The target is a protein identified as Surface antigen.

Target sequence: MTNPNLTNTNNQTSRVNIDPNDHWRSSYATRPYYQEASLDTPDLDYDRDFSKAYELGSRARAEHDRNTQFEDVEGNLKESWEELKAESRLKWEQAKQAIKDAWDRI

Starting binder sequence: QLLLKLSKKEILEKIFEFYEIAKNKNSKAEYLYEYYYELLQSADKKEYIKIYKKAKKKFKKLLQ

Folding the sequences together gives this model.
């Protein structure tokens, strides 16, 4: 019996089922970096400011084995963030904590 | 209060003093302390003074 979820053997299907936005959209406002950033930017927006950081952290975790420490990839993630951040108003130090949150969750 | 050669612990103690003043005045004080605590854990020693100055400014803003 063929499982429809495996028709193309695409590992991206499992990543779609583990969308970081499912968790972080409802919880990001509880995090220290949100509260700190909100002092300068009171109208922070999940989709504009945070979603790409959580996506980057989750993707990076999936691309590395469990022996890889966040510090080992931090420089690469900083470069990726600068390319992906678009209209995000987060400073790197704020975004880094969001990226690490997603990295640590998966 | 500003001194020249501050260790991580000395920086955290000064930031904790800011938190102590703010904790009963603004509910965000604990989040600010946690943010700077985490920032210091991954910082190089040469960044400690910059982090202290950022924390001082942000706690002052919190109380405005």

All structures and binding effects described here are computed, not measured.

Trial 1 combines L39Q and S42D in the binder's second helix, where Leu39 packs against target Glu93 and Ser42 hydrogen-bonds to target Lys96. The variant should bind far less avidly than the starting design. No reliable complex emerges. An aspartate close to Glu93 may be repelled, but the two effects cannot be separated.

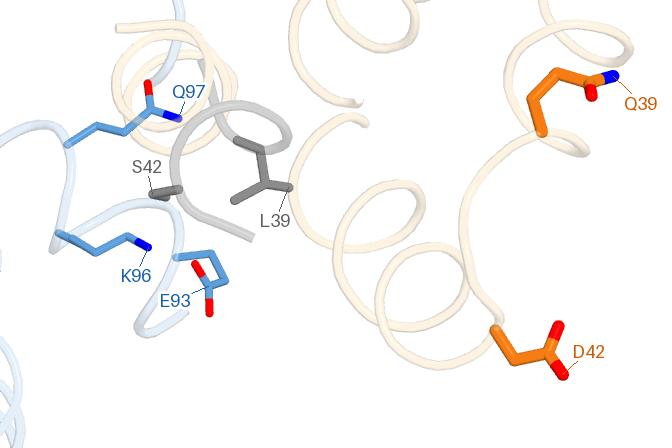
L39Q and S42D overlaid on the earlier pose near target Glu93 and Lys96, with old side chains gray, new ones orange and target residues blue. Dashes in these pictures mark polar contacts in a single prediction; the text counts only contacts that most of the models share.

Trial 2 introduces Y35F and E38Q. Binder Tyr35 lies against target Pro32, Tyr33, Glu36, Gln94 and Gln97, with a backbone hydrogen bond to the last, and binder Glu38 also touches Gln97. Predicted affinity falls sharply, and the binding mode becomes uncertain. The loss of either a hydroxyl or a negative charge could be responsible.

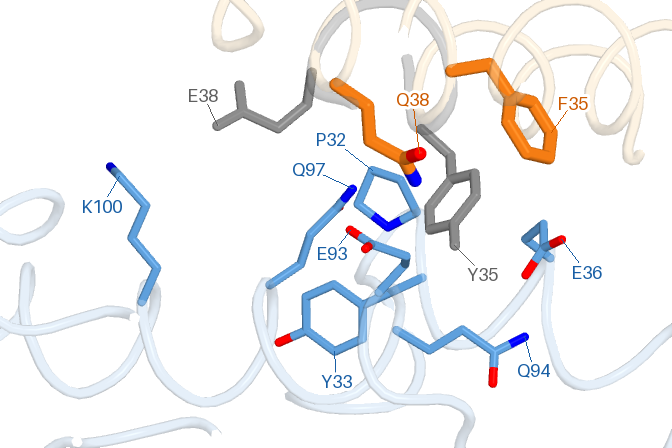
Y35F and E38Q overlaid on the earlier pose near target Pro32, Gln97 and Lys100.

Trial 3 joins Y35F and L39Q, at the positions facing target Pro32 and Glu93 respectively, with K45E, at a third-helix position without steady target contact. In the model, this combination enhances binding, and all three substitutions are carried forward. Phe35 keeps the tyrosine's contacts and adds target Glu93, Gln39 still packs on Glu93, and Glu45 stays off the interface. No single substitution can be credited, but suspicion for the earlier losses shifts toward S42D and E38Q.

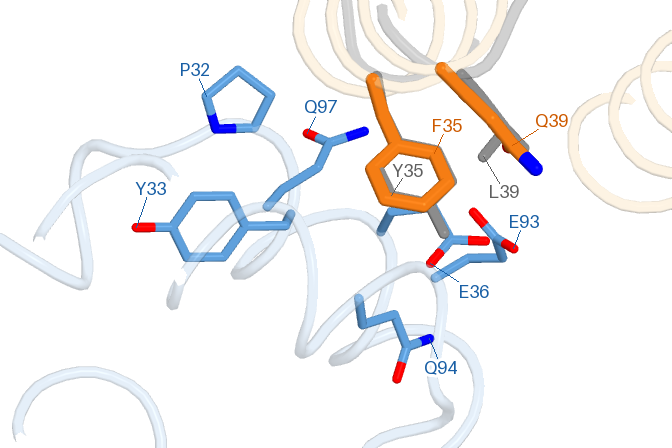
Y35F and L39Q beside target Pro32, Tyr33, Glu93 and Gln97.

Trial 4 makes F18L and K28R. Binder Phe18 has no steady target contact, while Lys28 hydrogen-bonds to target Ser38. Computed affinity is higher than for the best design so far, and both substitutions are kept. Arg28 bonds to target Gln35 as well as Ser38, plausibly because its guanidinium group can bridge two acceptors. Leu18 remains away from the target, although an indirect contribution is possible.

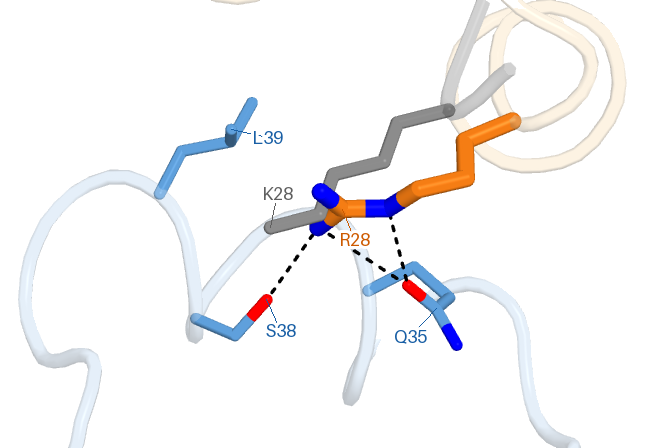
K28R beside target Gln35, Ser38 and Leu39.

Trial 5 tests R28E, E34D and Y36F. Binder Arg28 bonds to target Gln35 and Ser38, Glu34 rests on target Pro32, and Tyr36 packs on and hydrogen-bonds to target Glu36. These substitutions are predicted to make the binder much less sticky, and it finds no dependable placement. Removing hydrogen-bond donors at both 28 and 36 is a likely cost.

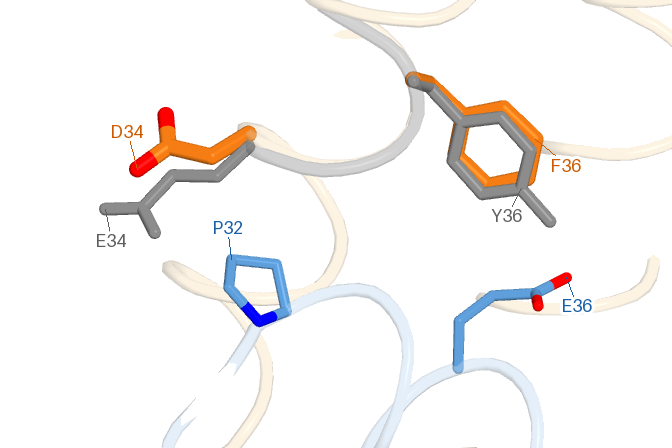
E34D and Y36F overlaid on the earlier pose near target Pro32 and Glu36.

Trial 6 applies Y36M, E38Y and Q39R to binder residues that contact target Glu36, Gln97 and Glu93, respectively. The variant should bind far less avidly than the best design so far. Its orientation is unresolved. Methionine cannot replace the tyrosine's hydrogen bond, and the two larger side chains may crowd the interface.

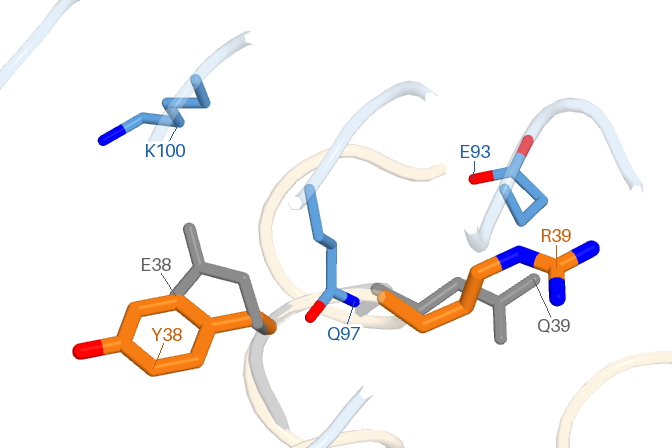
E38Y and Q39R overlaid on the earlier pose near target Glu93, Gln97 and Lys100.

Trial 7 comprises E34Q, F35Q and L62R. Binder Glu34 touches target Pro32, Phe35 fills the site between target Pro32 and Gln97, and Leu62 packs on target Leu39. Introducing them greatly decreases predicted affinity, leaving no convincing complex. Replacing two hydrophobic side chains with polar ones probably weakens the packing.

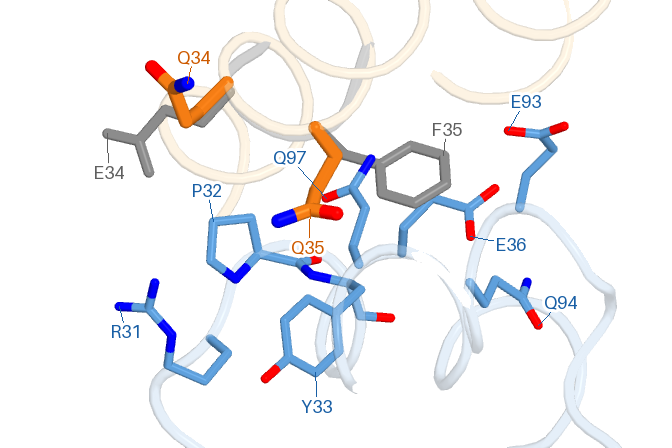
F35Q and E34Q overlaid on the earlier pose near target Pro32, Tyr33 and Gln97.

Trial 8 combines Y31F, E38Q and K58W. Binder Tyr31 packs on target Pro32 and Gln35, and Glu38 on target Gln97. Binder Lys58 forms salt bridges with target Glu36 and Asp40, bonds to the Glu36 backbone and touches target Leu39. The modelled changes severely impair binding. Phe31 and Gln38 keep their contacts, but Trp58 only packs on Leu39 and Asp40. The binder shifts, its Lys61 loses the salt bridge to Asp40, and both Lys61 and Leu62 stop packing on Leu39. Lost charge pairing is a likely contributor, though K58W is not tested alone.

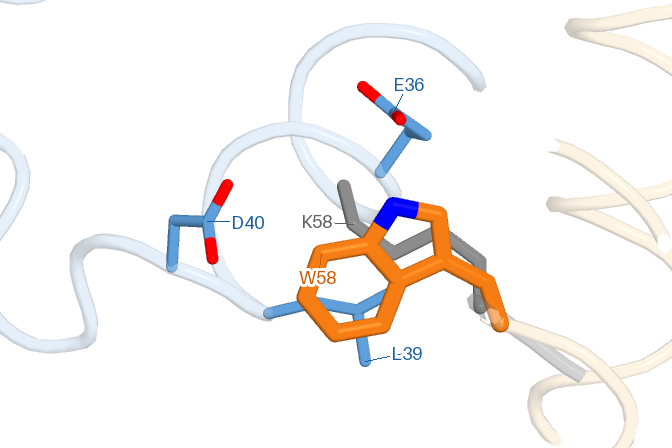
K58W beside target Glu36, Leu39 and Asp40.

Trial 9 introduces Y31L, L32Q and L62V. Binder Tyr31 covers target Pro32 and Gln35, while Leu32 and Leu62 both meet target Leu39. Computed affinity is far lower, and the model cannot place the binder with confidence. Smaller or more polar side chains may leave the target's proline and leucine poorly covered.

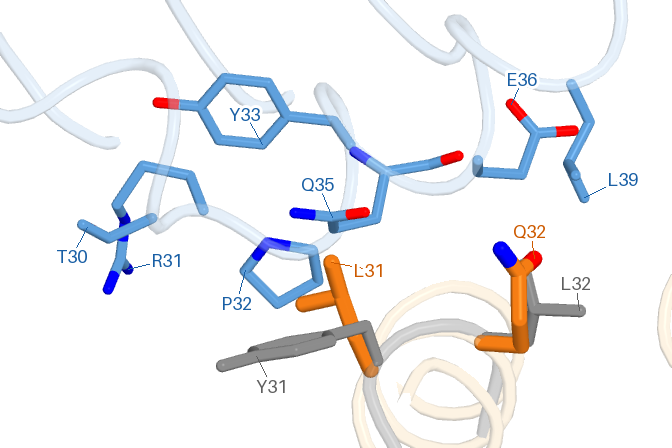
Y31L and L32Q overlaid on the earlier pose near target Pro32, Gln35 and Leu39.

Trial 10 makes the single substitution Q39W, where binder Gln39 packs on target Glu93. It is expected to leave the binder much less sticky. Trp39 makes no steady contact, and the pose shifts: binder Glu38 leaves target Gln97, and Lys58 loses its bond to the target Glu36 backbone. The indole ring is probably too bulky for a site that accepts leucine or glutamine.

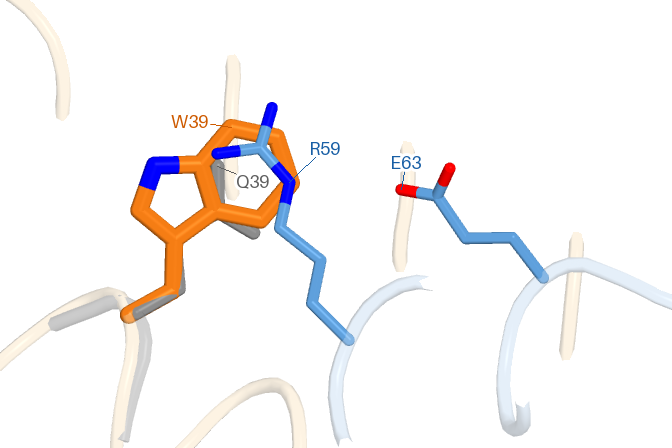
Q39W with the old binder overlaid on the new pose, near target Arg59 and Glu63.

Trial 11 tests Y31R, L32R and Q39N. The original residues pack on target Pro32 and Gln35, on target Leu39, and on target Glu93, respectively. This variant should bind far less avidly than the best design so far, and no well-defined arrangement is found. Charged arginines are probably poor partners for the nonpolar proline and leucine, and the shorter asparagine may not reach Glu93.

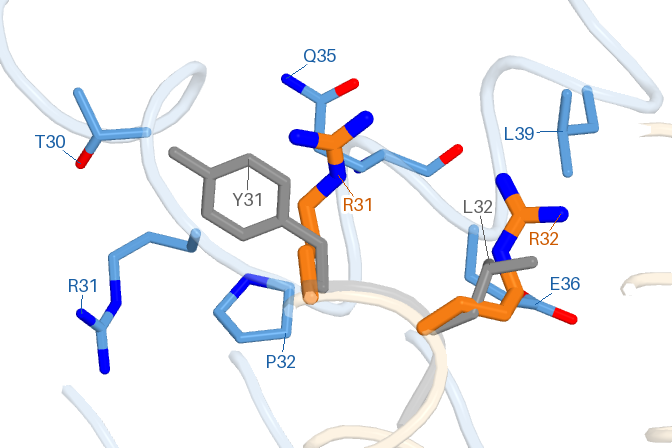
Y31R and L32R overlaid on the earlier pose near target Pro32, Gln35 and Leu39.

Trial 12 makes K58R alone, replacing the binder lysine that pairs with target Glu36 and Asp40. The substitution increases predicted affinity and is carried forward. Arg58 retains both salt bridges, the bond to the Glu36 backbone and the packing on target Leu39. The unchanged contacts do not explain the gain, although the broader guanidinium group may engage the two carboxylates with better geometry.

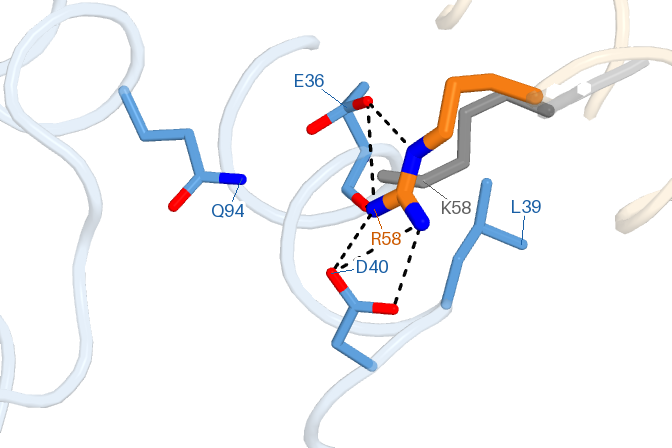
K58R beside target Glu36, Leu39 and Asp40.

Trial 13 pairs R28N with F35W. Binder Arg28 now packs on target Gln35 and bonds to its backbone and side chain, as well as to Ser38, while Phe35 occupies the site bordered by target Pro32, Tyr33 and Gln97. The pair appears to impair modelled binding severely, with no trustworthy pose. Asparagine may be too short for the arginine's bonds, tryptophan too large for the phenylalanine's site, or both.

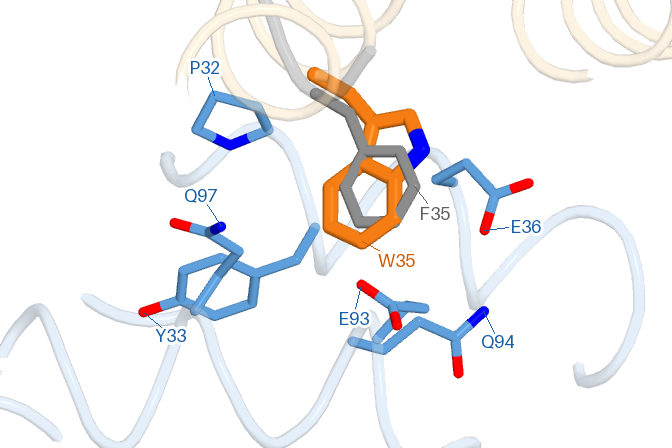
F35W among target Pro32, Tyr33, Glu36 and Gln97.

Trial 14 introduces N24G in the binder's first helix, where Asn24 has no steady target contact. Computed affinity is similar to that of the best design so far, and the substitution is not kept. Gly24 also stays clear of the target, which probably explains the neutral result. Binder Arg58 gains packing on target Glu36 without evident benefit.

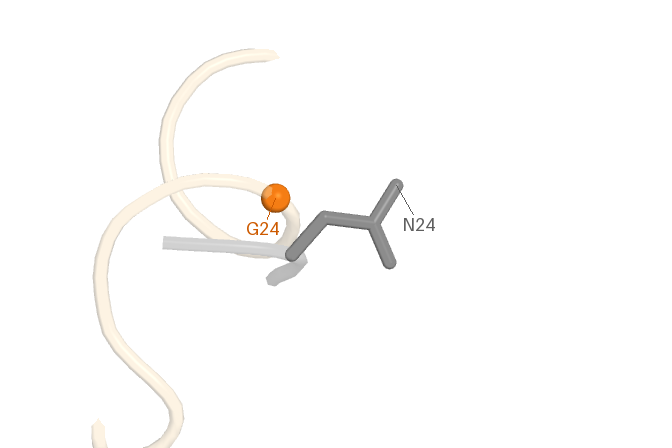
N24G, with no target residue close enough to be drawn.

Trial 15 combines Q39R and K61V. Binder Gln39 touches target Glu93, while Lys61 forms a salt bridge with target Asp40, packs on target Leu39 and bonds to its backbone. The binder is predicted to become much less sticky, and its position is poorly determined. Valine cannot supply the lysine's polar contacts, and any attraction between Arg39 and Glu93 evidently does not compensate.

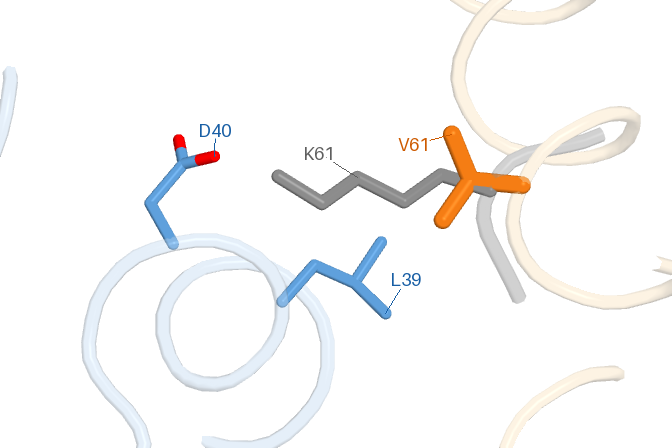
K61V overlaid on the earlier pose near target Leu39 and Asp40.

Trial 16 applies L32R and F35L. Binder Leu32 packs on target Glu36 and Leu39, and Phe35 spans the neighbouring site from target Pro32 to Gln97. The variant should bind far less avidly, and no credible complex forms in the model. Leucine may underfill the aromatic site, while arginine would put a charge against target Leu39.

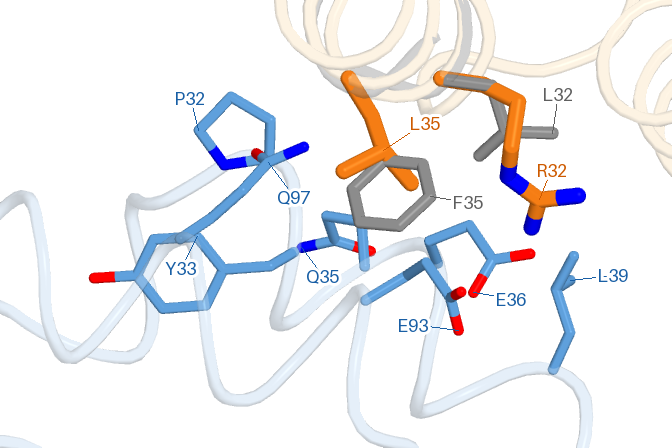
F35L and L32R overlaid on the earlier pose near target Pro32, Leu39 and Gln97.

Trial 17 makes R28A alone, removing the binder side chain that bonds to target Gln35 and Ser38. Predicted affinity decreases steeply. Ala28 only grazes Gln35, suggesting that the arginine's reach and hydrogen bonds contribute substantially.

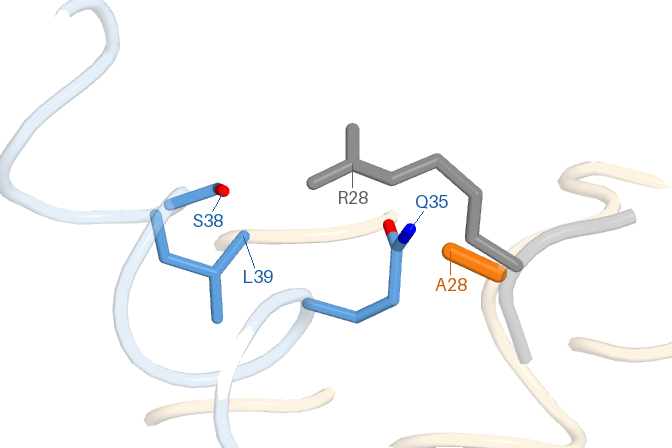
R28A beside target Gln35, Ser38 and Leu39.

Trial 18 places R28W at the same position facing target Gln35 and Ser38. In the model, it strongly impairs binding, and the docking geometry is uncertain. Bulk alone apparently cannot stand in for a flexible side chain with several hydrogen-bond donors.

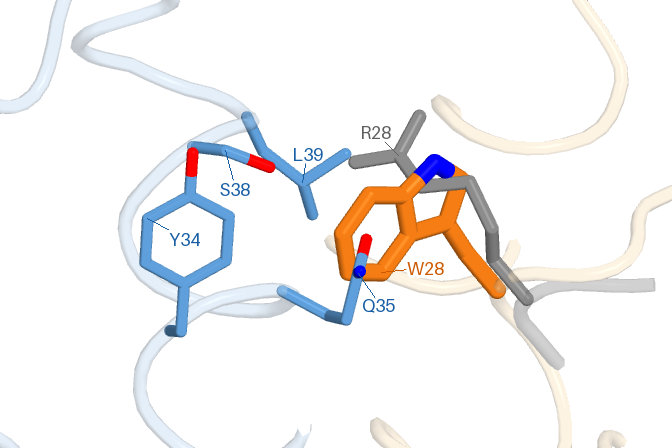
R28W overlaid on the earlier pose near target Tyr34, Gln35 and Ser38.

Trial 19 combines R28I and Q39H, replacing the binder's partners for target Gln35 and Ser38 and for target Glu93. Computed affinity is far lower than for the best design so far. His39 still packs on Glu93, but Ile28 scarcely reaches Gln35. As with alanine, the missing hydrogen bonds at 28 are the likelier cause, though Q39H may contribute.

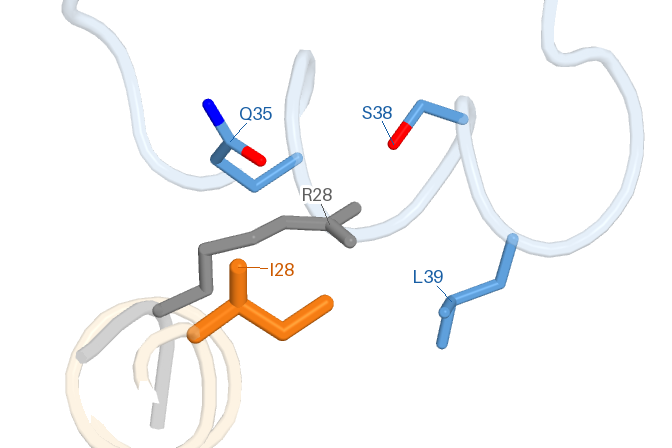
R28I beside target Gln35, Ser38 and Leu39.

The best design overall is that of trial 12, which carries F18L, K28R, Y35F, L39Q, K45E and K58R. It has a confidently modelled interface and is predicted to bind far better than the starting design.

Final binder sequence: QLLLKLSKKEILEKIFELYEIAKNKNSRAEYLYEFYYEQLQSADEKEYIKIYKKAKKRFKKLLQ

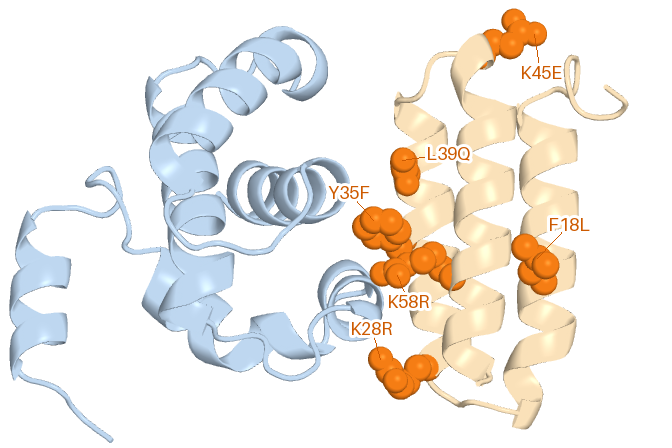
The final complex, with the target pale blue, the binder pale orange and side chains that differ from the start shown as orange spheres.

For this target, the predictions favor a packed second helix supported by long, positively charged side chains. Single substitutions give the clearest guidance. Binder position 28 prefers arginine to alanine or tryptophan for reaching target Gln35 and Ser38. Position 58 prefers arginine to lysine against target Glu36 and Asp40. Position 39, beside target Glu93, accommodates glutamine or leucine, whereas tryptophan is disfavored.

Evidence from combined substitutions is less certain. It favors phenylalanine or tyrosine at binder position 35, Tyr31 over target Pro32, and Leu32 and Leu62 against target Leu39. It also favors retaining binder Tyr36, Ser42 and Lys61 for their polar contacts with target Glu36, Lys96 and Asp40, respectively, along with Glu34 against target Pro32 and Glu38 against target Gln97. The changes to avoid are those that put polar groups on the hydrophobic contacts, add bulk at 35 or 39, or remove the donors and positive charges facing the target's Gln35-to-Asp40 stretch.